The target is a carboxypeptidase regulatory-like domain-containing protein from a Flavobacteriales bacterium.

Target sequence: MKKYVTGALVMGVLFSACEKEPGVGGKAEIRGHVYTVEYDDFTEQPTGVAYYTPEHRVYIVYGDNDHFDDDTRTGPDGEFRFSWLRKGSYRVFTYSECHPDSCDSGVKEVRFSVEIEDRKEVRELPDLVIENW

Starting nanobody binder, numbered sequentially along its chain: QVQLQESGGGLVQAGGSLRLSCAASGTTRPIIYAGWYRQAPGKEREFVATITIGGSTLYADSVKGRFTISRDNAKNTVYLQMNSLKPEDTAVYYCAVDLTPYGEYEYWGQGTQVTVSS

Folding the sequences together gives this model.
Amino acid sequence: MKKYVTGALVMGVLFSACEKEPGVGGKAEIRGHVYTVEYDDFTEQPTGVAYYTPEHRVYIVYGDNDHFDDDTRTGPDGEFRFSWLRKGSYRVFTYSECHPDSCDSGVKEVRFSVEIEDRKEVRELPDLVIENW
Amino acid sequence: QVQLQESGGGLVQAGGSLRLSCAASGTTRPIIYAGWYRQAPGKEREFVATITIGGSTLYADSVKGRFTISRDNAKNTVYLQMNSLKPEDTAVYYCAVDLTPYGEYEYWGQGTQVTVSS
């Protein structure tokens, strides 16, 4: 399932279509991979199984927004991308399971902040490493 | 087994409000990602709003400023407050949730009808 809400965000900048706000309307791209490390919750140790994770939901925040602005799912190789970005600040995040002893909800956020400085930049993030308990 | 129960639909005049609820039962796992979708007769199902376990939200442009998605984690329930309703909001509204960080919407509700009359 694809969610692309950039049409509305693009329309929201009609008078300022060439402004330097973060968001869709440019030529830059942010991409990366989601990588799962499996844990045995009984032993609390890694099992030795790890893999790039398909169909994992990844979110992007434009600038200083206190909500996400778009999301995508990783492909068969665990890769995600957010394309057509303008220069500016972004945060990319996903959710990971975590052991209950280290987080109350059983879920934690894994994130990177990134600054896109070049109009045609293709930025590869470090792997978003998540845990499966 | 996990079940989703939507409620709160009905008939309302244009300009009115409704609040939809989607309660997950049969699990102790928290809702990681939840969304509301809608389908009008003869049209494809379309995205309305989502909320994550961290409280982050996203709205379709057609509902921004009028609809508010929220959650009550103690009740494992997601809500859609729909204000300033228009006839074009008429549709069957579906709740969908993930109980894992994977983004495939593991569970869907049966749908609740919202009808907005002129």

All structures and changes in binding described here are computed, not measured.

## Variant 1

Q: With aspartate in place of Tyr33 in CDR1, is the binder predicted to bind more tightly than the starting baseline?

A: No; predicted binding is weaker. Neither design has a reliable modelled pose, so contacts cannot explain the drop. Tyr33 stays.

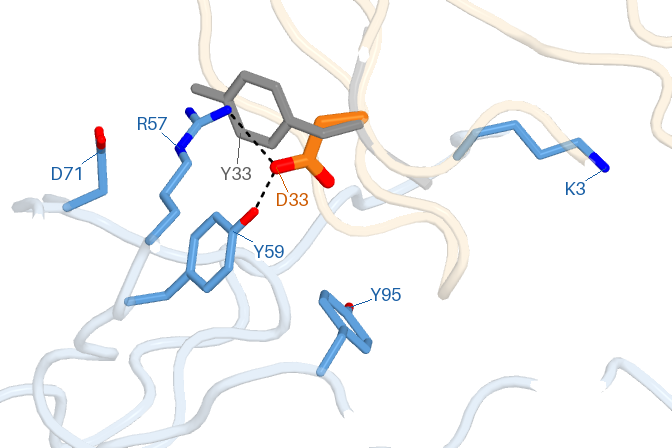
Aspartate in place of Tyr33 near target Arg57, Tyr59 and Asp71, with the old side chain gray, the new one orange and the target blue. The close-ups each come from a single predicted structure, whose polar contacts are dashed; the discussion ignores those that don't recur across predictions.

## Variant 2

Q: Could you tell me whether alanine in place of Pro30 in CDR1 improves predicted affinity?

A: No, it holds about steady. The proline has no dependable placement and the alanine makes no lasting target contact, suggesting that this position contributes little. The baseline stands.

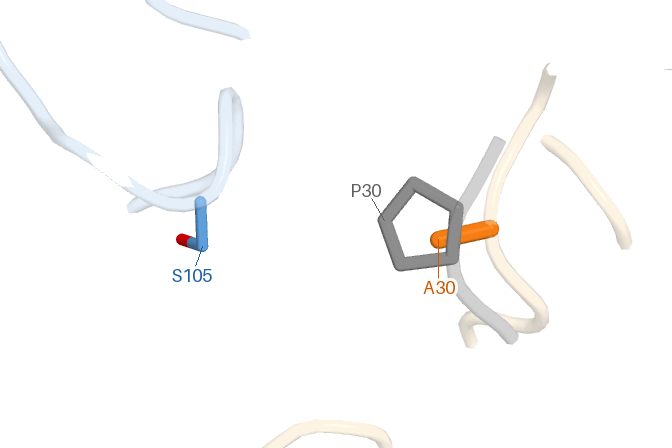
Alanine in place of Pro30, with target Ser105.

## Variant 3

Q: Does tryptophan in place of Thr52 in CDR2 leave predicted binding unchanged?

A: No, it goes down. Tryptophan is much bulkier, but with both poses uncertain, crowding is only a guess. Thr52 stays.

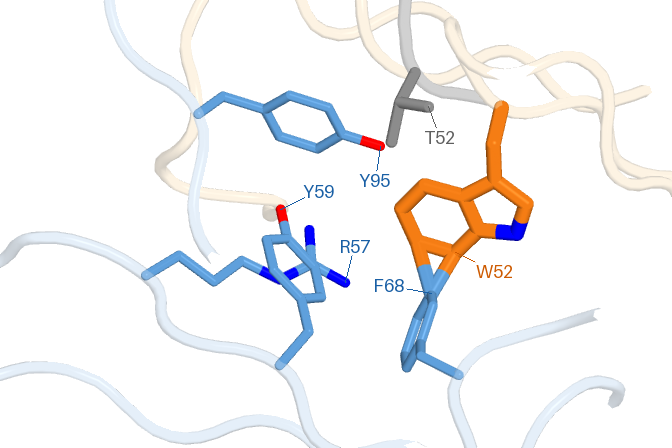
Tryptophan in place of Thr52, with target Tyr59, Phe68 and Tyr95.

## Variant 4

Q: Is lysine in place of Tyr33 predicted to enhance affinity, reduce it or be neutral?

A: It reduces predicted affinity. Again there is no trustworthy pose to interpret. Neither a negative nor a positive charge improves on this tyrosine in the starting design.

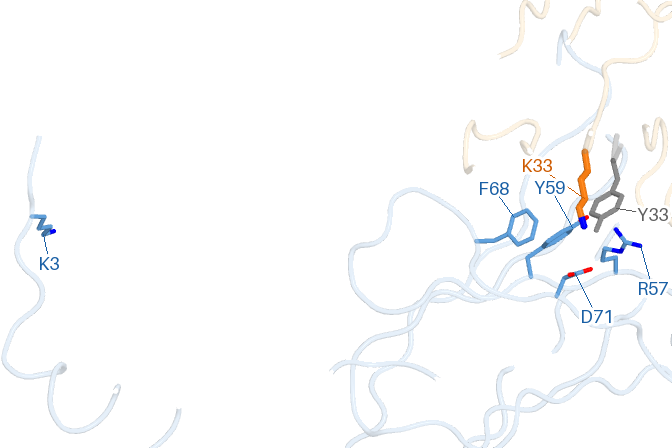
Lysine in place of Tyr33, with target Arg57, Tyr59 and Asp71.

## Variant 5

Q: With histidine in place of Tyr102 in CDR3, is binding predicted to be tighter?

A: Yes, it is, and a well-defined pose emerges. The binder's His102 hydrogen-bonds to target His56 and rests against both that residue and Ile130. Its smaller ring, able to donate or accept a hydrogen bond, may fit better than tyrosine's. This becomes the baseline.

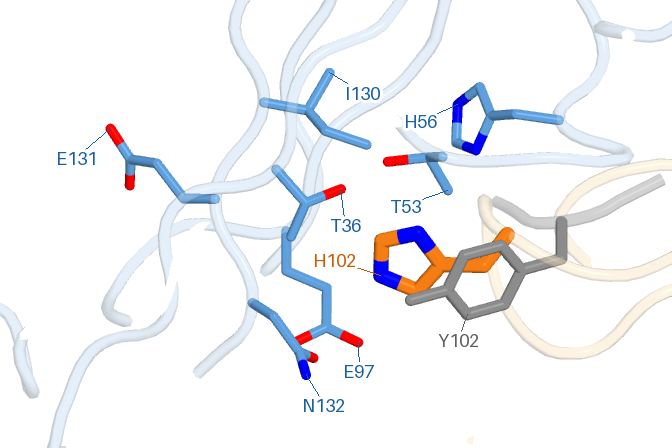
Histidine in place of Tyr102, with target His56 and Ile130.

## Variant 6

Q: Does arginine in place of Tyr33 improve predicted affinity?

A: No, it drops sharply. In the baseline, the tyrosine lies against target Arg57 and Tyr59 and hydrogen-bonds to Asp71. With arginine, the pose becomes uncertain. Losing the aromatic packing may be too costly in this particular background, and the mutation is set aside.

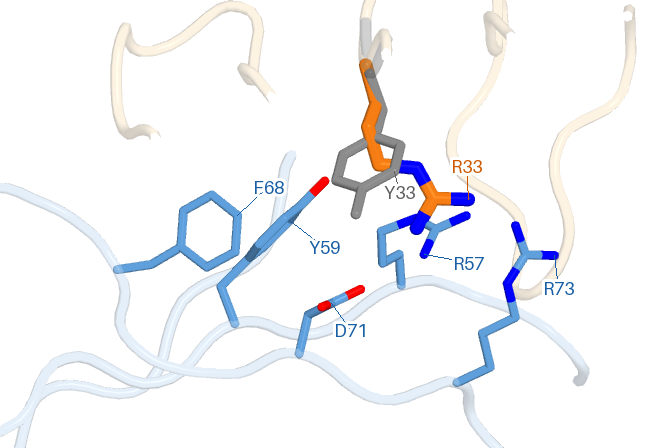
Arginine in place of Tyr33, overlaid on the earlier pose with target Arg57, Tyr59 and Asp71.

## Variant 7

Q: Do valine in place of Ile32, lysine in place of Tyr33 and tyrosine in place of His102 leave predicted binding unchanged?

A: No, it falls steeply. The baseline's Ile32 touches target Val107, Tyr33 engages Arg57, Tyr59 and Asp71, and His102 bonds to His56. The variant has no reliable pose and is dropped. Undoing the helpful histidine probably contributes, though the three effects cannot be separated.

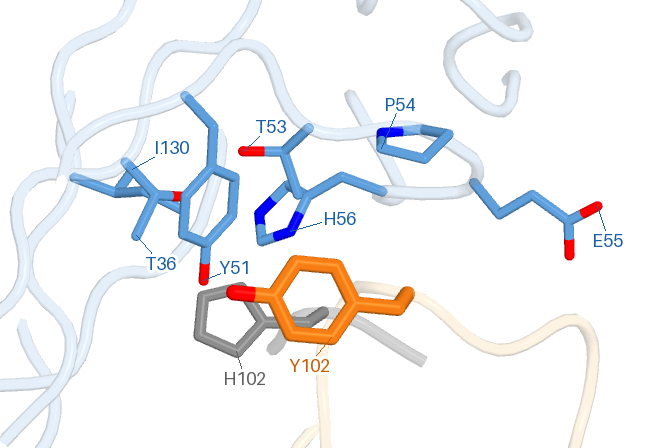
Tyrosine in place of His102, overlaid on the earlier pose with target His56 and Ile130.

## Variant 8

Q: Are leucine in place of Ile53 in CDR2, with isoleucine in place of Gly103 and aspartate in place of Glu104 in CDR3, predicted to be enhancing, reducing or neutral?

A: Together they reduce predicted affinity. The baseline's Ile53 nestles against target Tyr95 and Val107, while Gly103 grazes Glu55 and Arg73. Its Glu104 forms a salt bridge with Arg73, despite the like charge of target Glu55 nearby. Altered shape, added bulk or shorter reach could each explain why the pose loses definition. The baseline stands.

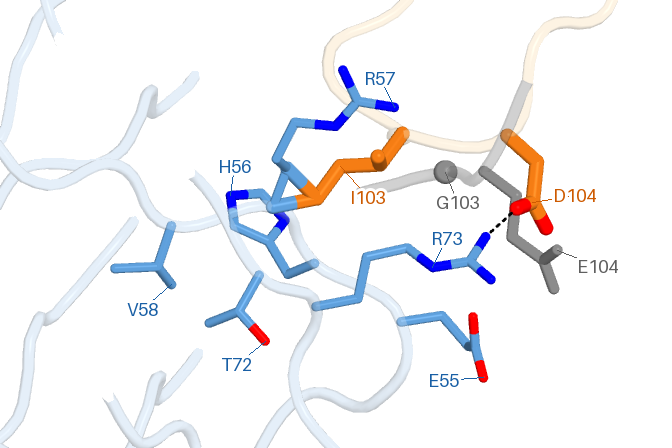
Isoleucine in place of Gly103 and aspartate in place of Glu104, with target Glu55 and Arg73.

## Variant 9

Q: With isoleucine in place of Thr57 and phenylalanine in place of Leu58 by CDR2, and tyrosine in place of Pro101 in CDR3, is predicted binding tighter?

A: No; it is far weaker. The baseline's Thr57 brushes target His67 and Phe68, and Leu58 leans on that loop's Phe68 and neighbouring Asp69. Its Pro101 meets Tyr95 and Glu97 and makes a backbone hydrogen bond to His56. Larger side chains may disturb these fits, but no clear pose remains to show how. None is kept.

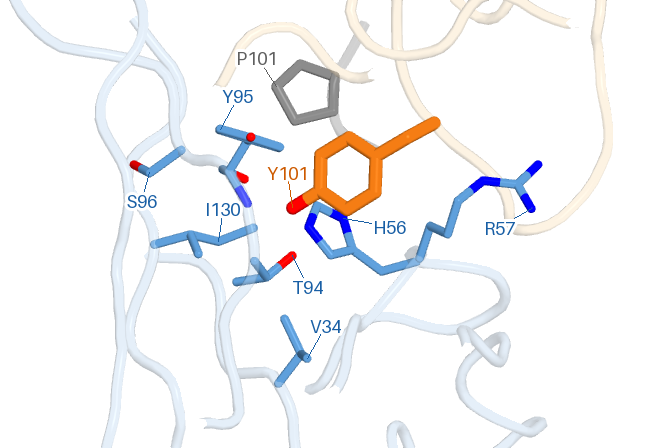
Tyrosine in place of Pro101, overlaid on the earlier pose with target His56 and Tyr95.

## Variant 10

Q: Could you say whether glutamine in place of Ile53, methionine in place of Leu58 and aspartate in place of Glu104 improve predicted affinity?

A: No, it drops greatly, and the pose is unresolved. The mutations alter the binder's contacts with target Tyr95 and Val107, Phe68 and Asp69, and Arg73, respectively. Polar glutamine may suit the hydrophobic patch poorly, but no single cause is isolated. The baseline stays.

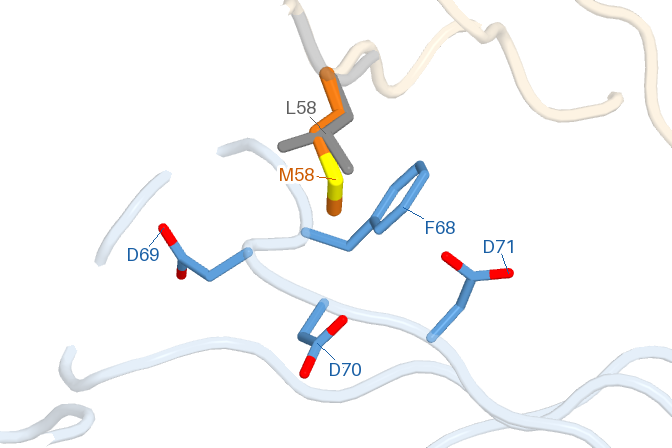
Methionine in place of Leu58, overlaid on the earlier pose with target Phe68 and Asp69.

## Variant 11

Q: Does aspartate in place of Thr52 leave predicted binding unchanged?

A: No, it goes down. The threonine sits among target Tyr59, Phe68 and Tyr95, hydrogen-bonding to the last, whereas the aspartate variant has no dependable pose. Burying a charge among aromatic rings is usually costly. Given the tryptophan result too, this site seems to prefer something small and neutral, and Thr52 remains.

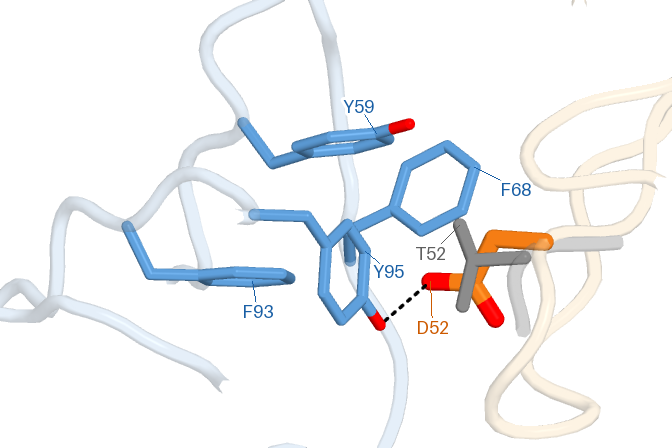
Aspartate in place of Thr52, with target Tyr59, Phe68 and Tyr95.

## Variant 12

Q: How would you categorise the predicted effect of asparagine in place of Tyr33, glycine in place of Ser56 in CDR2 and tyrosine in place of Gly103?

A: Strongly affinity-reducing. The binder gives up Tyr33's ring, along with the Ser56 side chain that touches target Phe68 and hydrogen-bonds to its backbone. It also adds bulk where Gly103 skims Glu55 and Arg73. Any of these might unsettle the pose, and the variant is discarded.

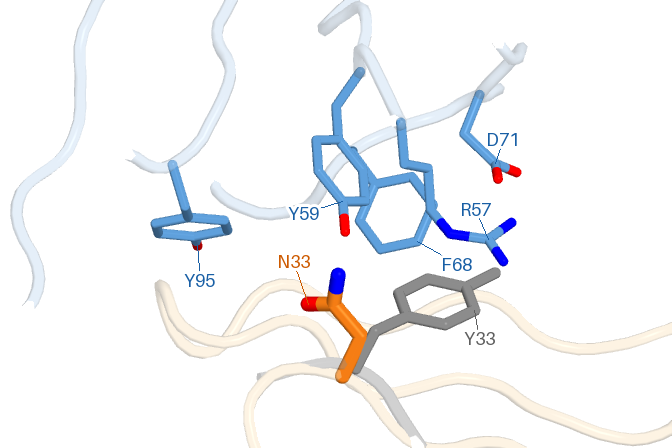
Asparagine in place of Tyr33, overlaid on the earlier pose with target Arg57, Tyr59 and Asp71.

## Variant 13

Q: With glutamate in place of Asp98 in CDR3, is the binder predicted to bind more tightly?

A: Yes, it is. Both acids form salt bridges with target Arg57 and Arg73, and the binder's Glu106 now also pairs with Arg73. The longer side chain may let the loop settle more comfortably against this positive patch. This becomes the baseline.

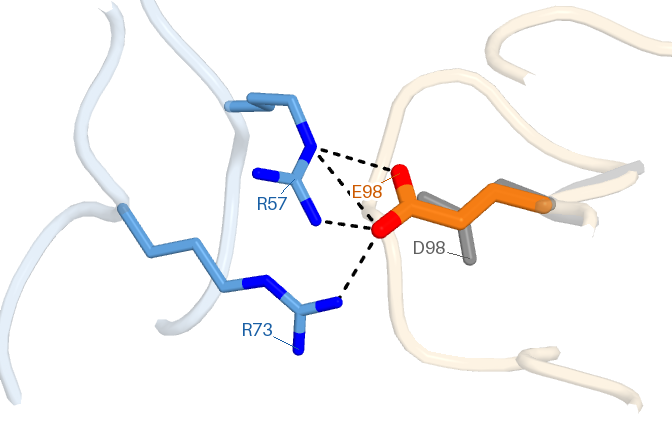
Glutamate in place of Asp98, with target Arg57 and Arg73.

## Variant 14

Q: Do leucine in place of Ile53, glycine in place of Pro101 and tryptophan in place of His102 improve predicted affinity?

A: No, it plunges. The baseline's Ile53 contacts target Tyr95 and Val107, and His102 contacts Ile130. Its Pro101 lies along Tyr95, Ser96 and Glu97, with a backbone bond to His56. A looser loop carrying a bigger ring could explain the uncertain pose, although the leucine may also matter. All are dropped.

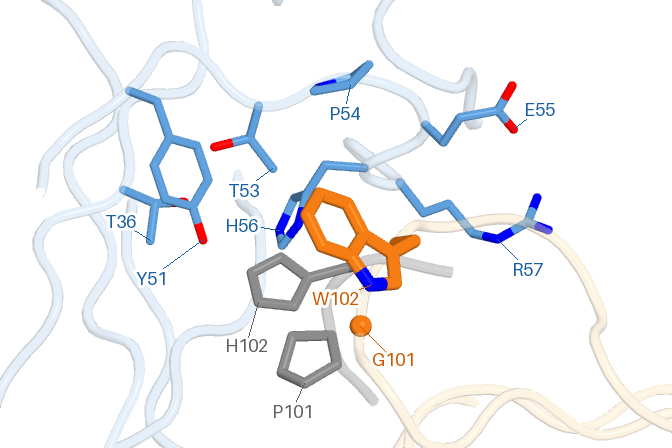
Glycine in place of Pro101 and tryptophan in place of His102, overlaid on the earlier pose with target Glu55, His56 and Arg57.

## Variant 15

Q: Do arginine in place of Tyr33, glycine in place of neighbouring Ala34 and asparagine in place of Leu58 leave predicted binding unchanged?

A: No, it goes up, making this the baseline. The binder's Arg33 loses the tyrosine's contact with target Tyr59 but forms a salt bridge with Asp71, and still lies against Arg57 despite their like charges. Position 34 makes no steady contact either way.

The binder's Asn58 keeps touching target Phe68 and adds hydrogen bonds to the backbone of Phe68 and Asp69. Binder Thr57 gains a backbone-to-backbone bond with Phe68, while Ser56 stops packing there. Arginine alone fared badly at position 33, so its value probably depends on the accompanying mutations or on Glu98.

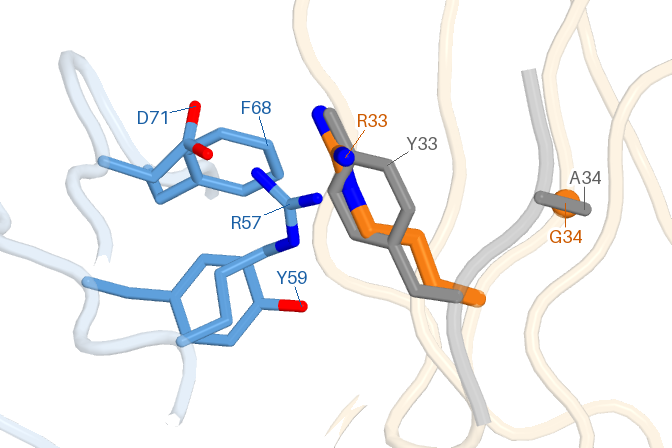
Arginine in place of Tyr33 and glycine in place of Ala34, with target Arg57, Tyr59 and Asp71.

## Variant 16

Q: Are glutamine in place of Pro30, valine in place of Thr50 in CDR2 and methionine in place of Thr100 in CDR3 predicted to be enhancing, reducing or neutral?

A: Together they enhance predicted affinity and are kept. The binder's Gln30 only grazes target Ser105, as proline did, and Val50 retains threonine's contact with Phe68. Its Met100 reaches target Glu97 and Val107, where threonine had no stable contact. Meanwhile, binder Ile32 leaves Val107 and Asn58 loses its bond to Phe68's backbone. Methionine's long, nonpolar side chain plausibly helps, but it is not tested alone.

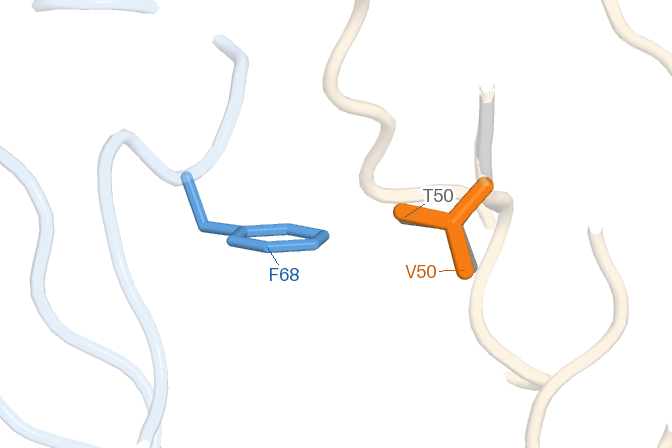
Valine in place of Thr50, with target Phe68.

## The overall best design

Variant 16 has a confidently modelled interface and far better predicted binding than the start. It carries Gln30, Arg33, Gly34, Val50, Asn58, Glu98, Met100 and His102.

Final sequence: QVQLQESGGGLVQAGGSLRLSCAASGTTRQIIRGGWYRQAPGKEREFVAVITIGGSTNYADSVKGRFTISRDNAKNTVYLQMNSLKPEDTAVYYCAVELMPHGEYEYWGQGTQVTVSS

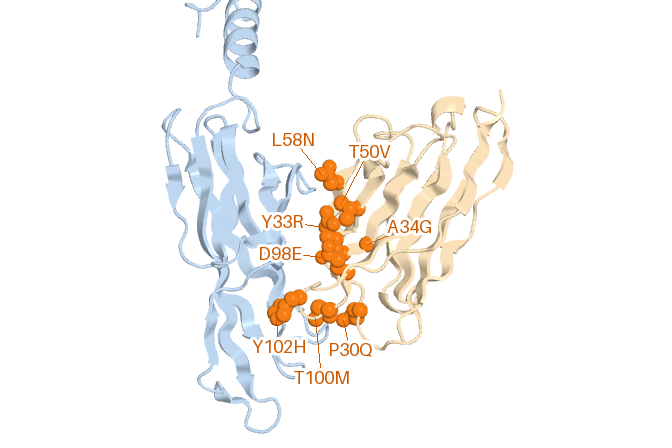
The whole final complex, with the target pale blue, the binder pale orange and side chains that differ from the start as orange spheres.

## What the target wants

The predictions favor an acid at binder position 98, glutamate over aspartate, facing target Arg57 and Arg73. They favor histidine over tyrosine at 102, beside target His56, and support keeping Pro101 against Glu97.

The target's aromatic patch of Tyr59, Phe68 and Tyr95 suits a small, neutral hydrogen-bonding residue such as the binder's Thr52. Nonpolar Val50, Ile53 and Met100 cover target Phe68, Tyr95 and Val107, while polar Ser56 and Asn58 meet the Phe68 loop. Binder position 33 can reach target Asp71 with tyrosine or, in a suitable background, arginine.

The predictions disfavor bulk or negative charge at binder position 52, and charged replacements for Tyr33 made alone. More tentatively, since these mutations appear only in combinations, they argue against replacing Ile53 or Pro101, enlarging Gly103 or shortening Glu104.